The surface that the binder covered lay on the DNA primase/polymerase bifunctional N-terminal domain-containing protein of Roseicella frigidaeris. It consisted of hydrophobic side chains from a helix and neighbouring strands, bordered by loops bearing prolines and arginines. All structures and binding effects described here were computed, and experiments might show something different.

Target sequence: MSAAGIRLSPSSSIGSLRQNCSVPLRRAGVVRRERTSPLPVEIERLALLGWRLTPATANKRGLFPGYLDVATCDLDTLEQWAGAHPGFSWKAVPDGSGILLLDIDITGATHADDGVATLRALCAAHGPLPPRPHGRTPSGGHLLVFRDPGTPVRRGSGVLGPGIDILHHRLAAMVAPSRRRDGVYRWVIPP

Starting design, a 65-residue minibinder: MKITEVSDKEVIRKVIKYMKKKGSKYAEKLEEILEKDIELTEKQFKKASAIYQFLLLQYYWSQEN

Most contacts came from the binder's third helix. Its Phe54 lay against the target's Leu122, Cys123, His126 and Leu129, and its Leu57 against Leu100, Leu102 and Phe146. Residues near the binder's N-terminus met the target loop running from Thr151 to Arg154.

The first mutation, E64D, was predicted to be neutral. At the end of the third helix, Glu64 had formed a salt bridge with the target's Arg147 and a hydrogen bond to its backbone. The shorter aspartate kept only the salt bridge and packing, suggesting that the hydrogen bond mattered little. The starting design was retained.

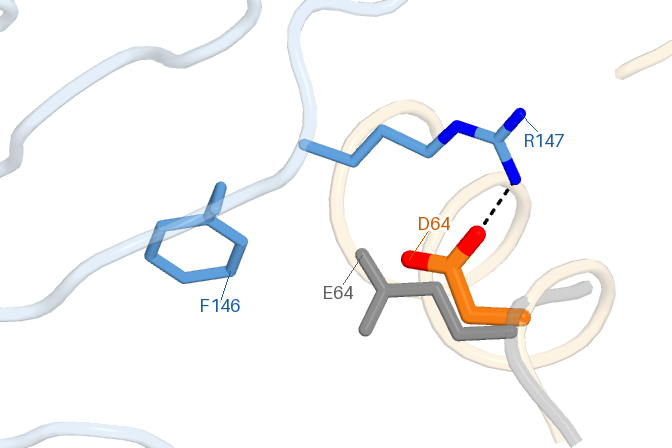
E64D near the target's Phe146 and Arg147, with the old side chain in gray, the new one in orange and target residues in blue. Each close-up shows one of several predicted models, with close polar atoms joined by dashes; the description keeps to bonds found in a majority of the models.

I51K, also in the third helix, had a negative predicted effect. Lysine touched the target's His126 as isoleucine had, but the binder's Val6, Ser7 and Tyr26 lost contacts. Replacing a branched hydrophobic residue with a flexible, charged one may have changed how the binder sat.

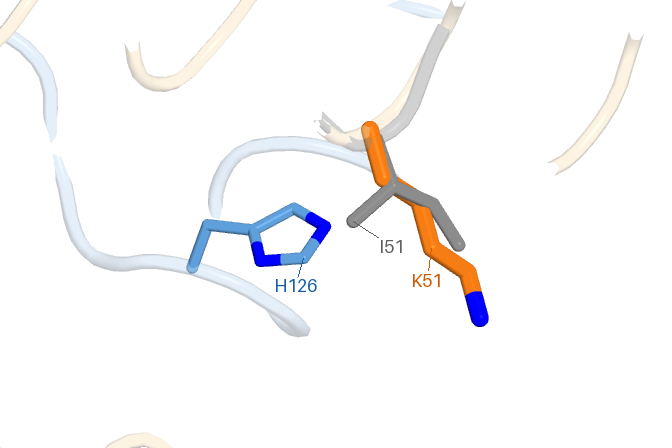
I51K beside the target's His126.

The neighbouring mutation A50V was predicted to be deleterious. Both residues rested on the target's Leu160, while the binder's Ser7 traded its hydrogen bond to the Pro152 backbone for one to Thr151. There was probably little room for valine's extra methyl groups.

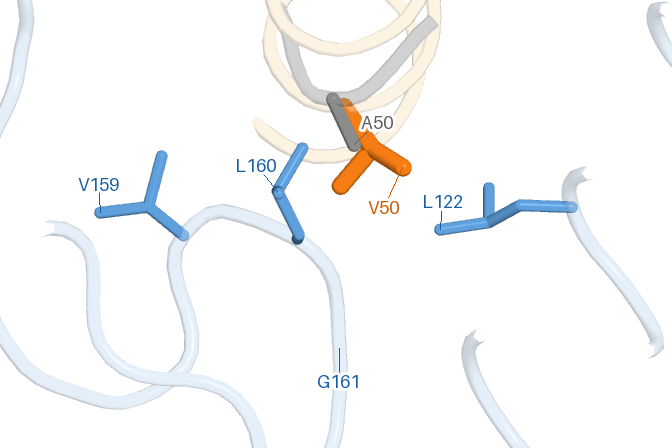
A50V with the target's Leu122, Val159, Leu160 and Gly161.

For V11L, in the first helix, the predicted effect was negative. Valine had packed against the target's Thr151, whereas leucine only grazed it, and the bond from the binder's Ser7 to Pro152 disappeared. The compact, branched shape of valine seemed the closer fit.

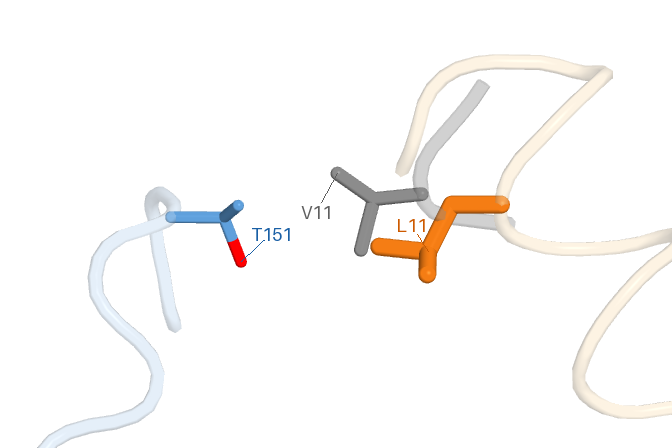
V11L next to the target's Thr151.

The next variant combined F54Y and W61F and was predicted to be beneficial. Tyr54 kept the target's Leu122, His126 and Leu129, gave up Cys123 and added a hydrogen bond to the Gly127 backbone. Phe61 lay on Pro130, as tryptophan had, and also reached Arg132. Elsewhere, the binder's Leu57 lost Leu100, and Glu64 lost its salt bridge to Arg147. A ring that could both pack and hydrogen-bond plausibly suited this border between helix and loop, though neither mutation was tested alone. This became the best design so far.

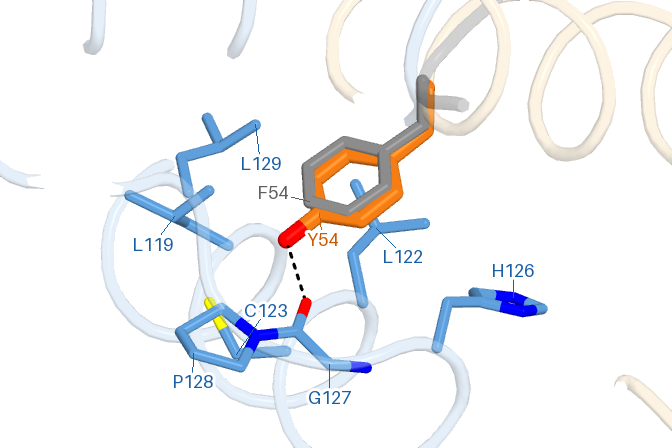
F54Y among the target's Leu122, Cys123, His126, Gly127 and Leu129.

V6R, in the binder's N-terminal loop, was predicted to be strongly deleterious. Valine had leaned on the target's Arg154, but arginine made only a glancing contact with Pro152, and the binder's Ser7 lost its hydrogen bond there. Repulsion between the arginines was a likely cause.

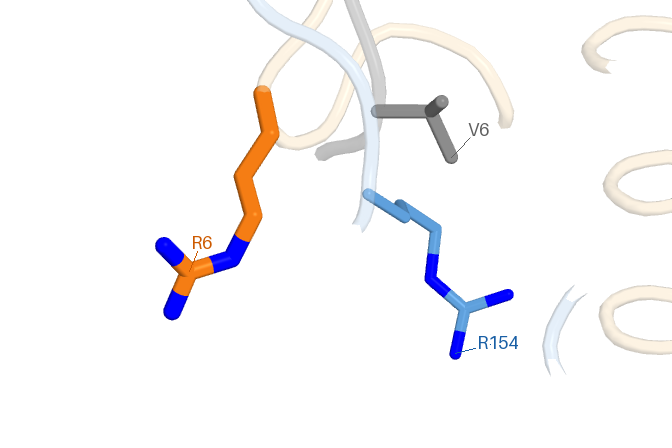
V6R near the target's Arg154.

Together, Y60F and E64M had a negative predicted effect. Phe60 kept tyrosine's contact with the target's Pro149 but not with Thr151. Met64 still touched Arg147, yet could not replace the salt bridge that Glu64 now made with Arg132. The binder's Lys22 also lost its bond to the His126 backbone. Removing the charge may have contributed, but the pair could not be separated.

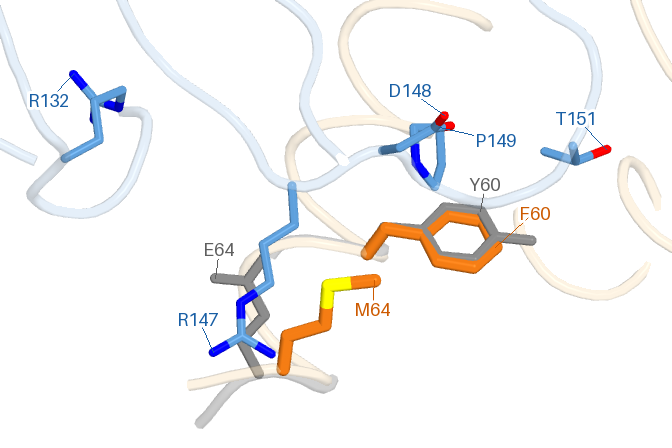
Y60F and E64M with the target's Arg132, Arg147, Pro149 and Thr151.

With L56S, the predicted effect was strongly negative. Leucine had covered the target's Pro149, while the small, polar serine found no stable partner. The binder's Ser7 and Gln53 lost their bonds to the backbone of Pro152 and Arg154. Leucine may therefore have helped seat this whole loop against the binder.

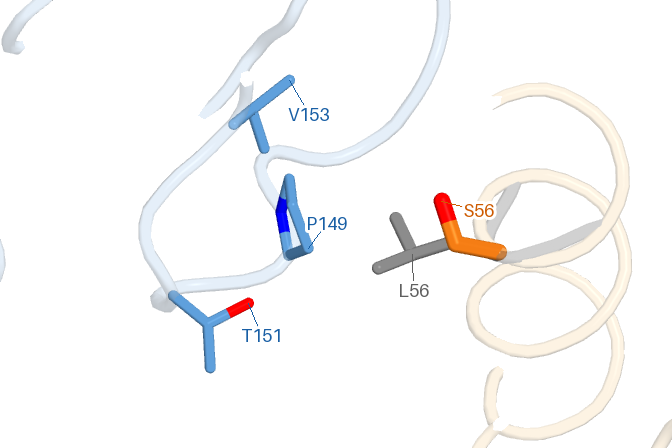
L56S facing the target's Pro149, Thr151 and Val153.

S49A was predicted to be beneficial and joined the best design so far. Neither serine nor alanine did more than brush the target's Arg154, so direct contact did not explain the gain. Farther along, the binder's Tyr54 gained a hydrogen bond to the Leu129 backbone, and Glu64 regained its salt bridge with Arg147. Alanine's greater helix propensity may have steadied the third helix.

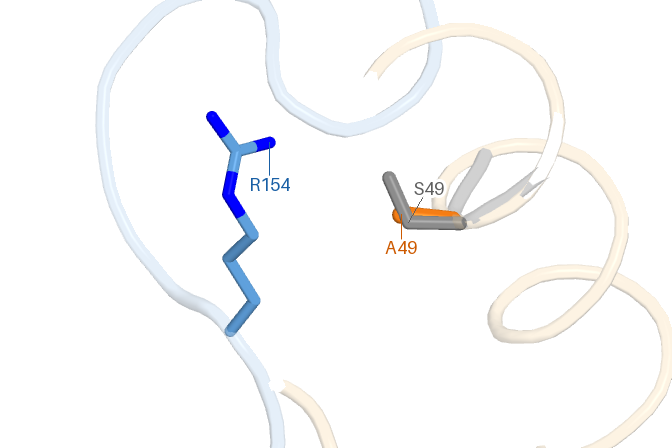
S49A near the target's Arg154.

Y54W had a large negative predicted effect. Tryptophan extended the packing to the target's Leu119 and Leu160, but lacked tyrosine's hydrogen bonds to the Gly127 and Leu129 backbone. The binder's Ala50 came off Leu160, and Gln58 lost its bonds to His126 and Gly127. Added hydrophobic contact apparently could not compensate for the disrupted polar network.

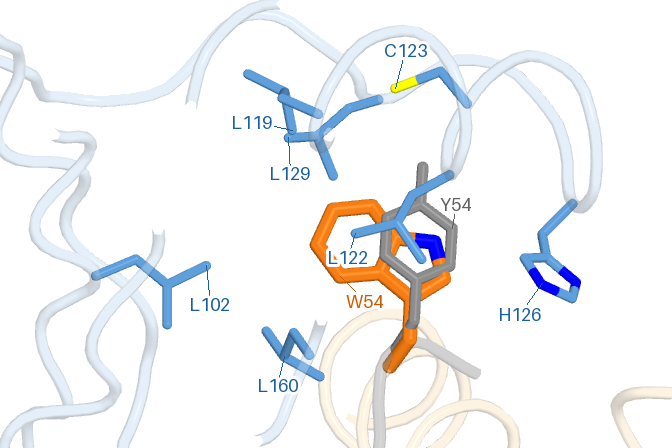
Y54W among the target's Leu119, Leu122, His126, Leu129 and Leu160.

One helical turn away, Q58D was predicted to be strongly deleterious. Glutamine had hydrogen-bonded to the target backbone at His126, Gly127 and Pro128. The variant could not be placed reliably, so its contacts were unknown. Aspartate, shorter and without a side-chain donor, would be a poor partner for backbone carbonyls.

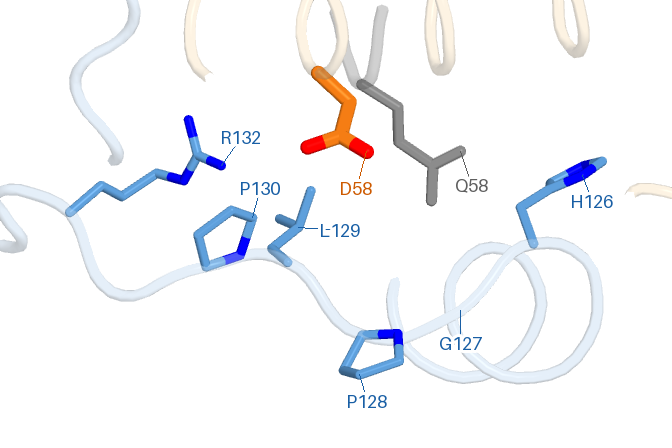
Q58D beside the target's His126, Gly127 and Pro128.

The predicted effect of A50W was strongly negative, and no trustworthy binding arrangement emerged. Alanine had sat against the target's Leu160. As with valine, but more severely, the extra bulk probably exceeded the available space.

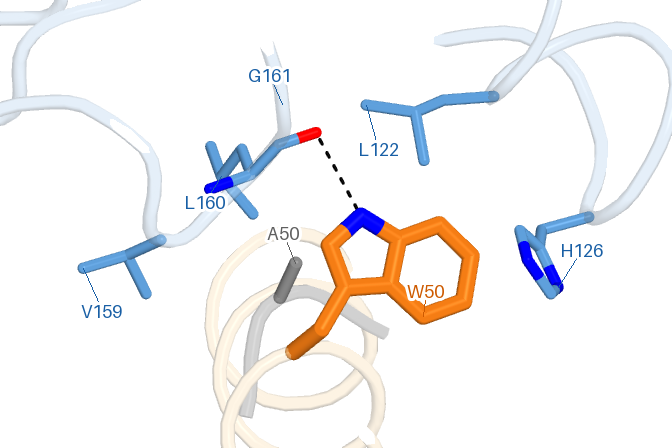
A50W with the target's Leu122, His126, Val159 and Leu160.

Pairing Y54F with E64Q was predicted to be highly deleterious. Phe54 kept the hydrophobic contacts and added the target's Cys123, but lost the bonds to Gly127 and Leu129. Gln64 touched Arg147 without a salt bridge. Both mutations preserved shape while removing a polar interaction, and either or both could have been responsible.

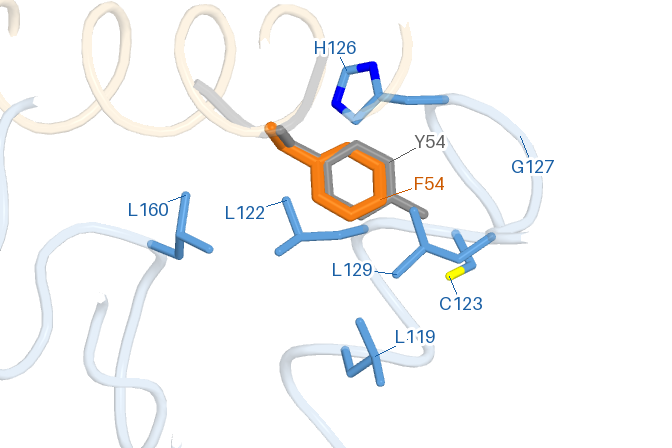
Y54F among the target's Leu122, Cys123, His126, Gly127 and Leu129.

A variant carrying L56V and E64F also had a strongly negative predicted effect. Neither new residue held a lasting contact, whereas Leu56 had met the target's Pro149 and Glu64 had paired with Arg147. The binder's Tyr54 lost its bond to Leu129 too. Valine, like serine, seemed too short at position 56, although its share of the loss was uncertain.

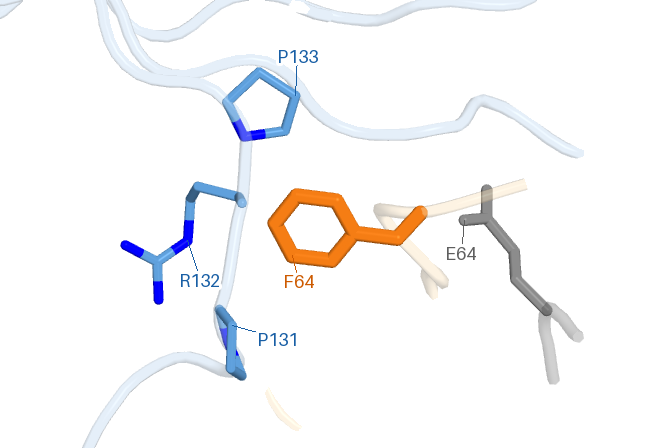
E64F near the target's Pro131, Arg132 and Pro133, with the old binder laid onto the new pose.

A49D and Q53D together were predicted to be strongly deleterious, leaving the binder's placement uncertain. Ala49 had hardly met the target, but Gln53 had packed on Val153 and Arg154 and bonded to the Arg154 backbone. Acidic residues might seem suited to an arginine's surroundings, yet aspartate may have lacked glutamine's reach, and it tends to weaken helices.

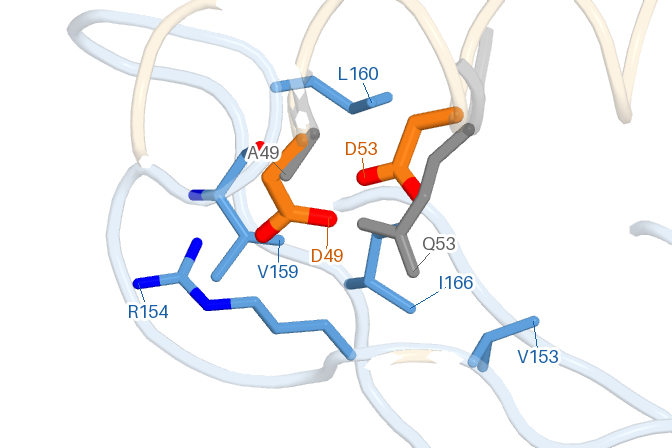
Q53D and A49D near the target's Val153 and Arg154, with the variant laid onto the earlier design's pose.

For I51F, the predicted effect was large and negative. Phenylalanine kept isoleucine's contact with the target's His126 and added Leu122, while the binder's Glu64 lost its salt bridge to Arg147. These changes did not readily account for so large a drop. Considered with I51K, the result suggested that isoleucine's particular shape mattered.

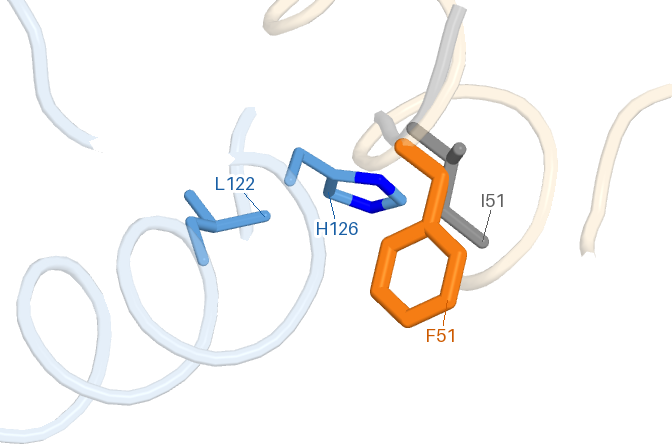
I51F against the target's Leu122 and His126.

Y60I had a positive predicted effect and was carried forward. Isoleucine kept tyrosine's contact with the target's Pro149 but dropped Thr151, and the binder's Leu57 regained Leu100. The gain came even though the binder's Gln53 left Val153, Glu64 lost its bridge to Arg147 and Lys46 approached the like-charged Arg154. A smaller aliphatic residue perhaps let the helix settle better, but the contacts gave no clear answer.

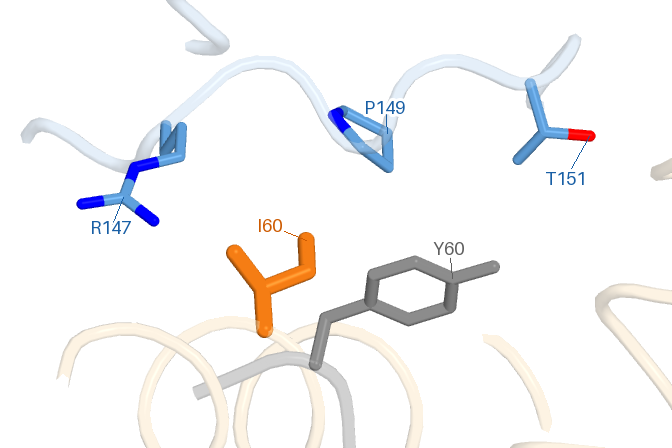
Y60I with the target's Arg147, Pro149 and Thr151.

Q58W was predicted to be strongly deleterious and yielded no dependable model of the complex. Glutamine's bonds to the target backbone from His126 to Pro128 were probably beyond a bulky, rigid indole. Along with Q58D, this pointed to a need for a slender, flexible hydrogen-bond donor.

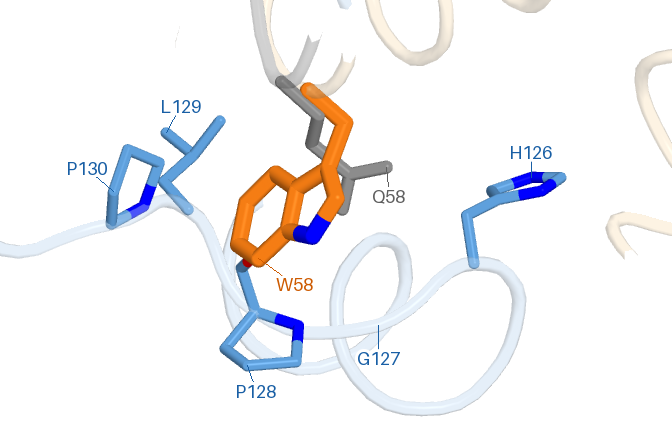
Q58W beside the target's His126, Gly127, Pro128 and Leu129, with the variant laid onto the earlier design's pose.

The best design overall carried S49A, F54Y, Y60I and W61F. It was predicted to be a large improvement on the start, and its interface was modelled with confidence.

Final design: MKITEVSDKEVIRKVIKYMKKKGSKYAEKLEEILEKDIELTEKQFKKAAAIYQYLLLQYIFSQEN

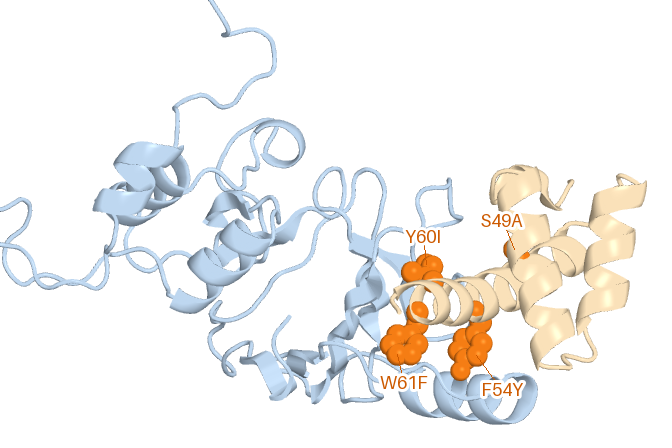
The final complex, with the target in pale blue, the binder in pale orange and side chains that differ from the start as orange spheres.

The predictions favored a binder helix that combined hydrophobic packing with hydrogen bonds to the target's backbone. Tyr54 did both, lying on the target's Leu122, His126 and Leu129 while bonding to Gly127 and Leu129. The binder's Gln58 bonded to the same stretch, and Gln53 to Arg154. Leu57, never varied, covered the target's hydrophobic strands, with Leu56 and Ile60 on Pro149 and Phe61 on Pro130 and Arg132.

Around this core, the preferred binder residues were alanine at 49 and 50, isoleucine at 51, and valine at 6 and 11. An acid at 64 suited the target's arginines, although its partner varied and its replacements by uncharged residues were never tested alone. The predictions argued against extra bulk at 50, 51 and 54, a short side chain at 56, positive charge at 6 or 51, paired aspartates at 49 and 53, and replacements for Gln58 unable to reproduce its backbone hydrogen bonds.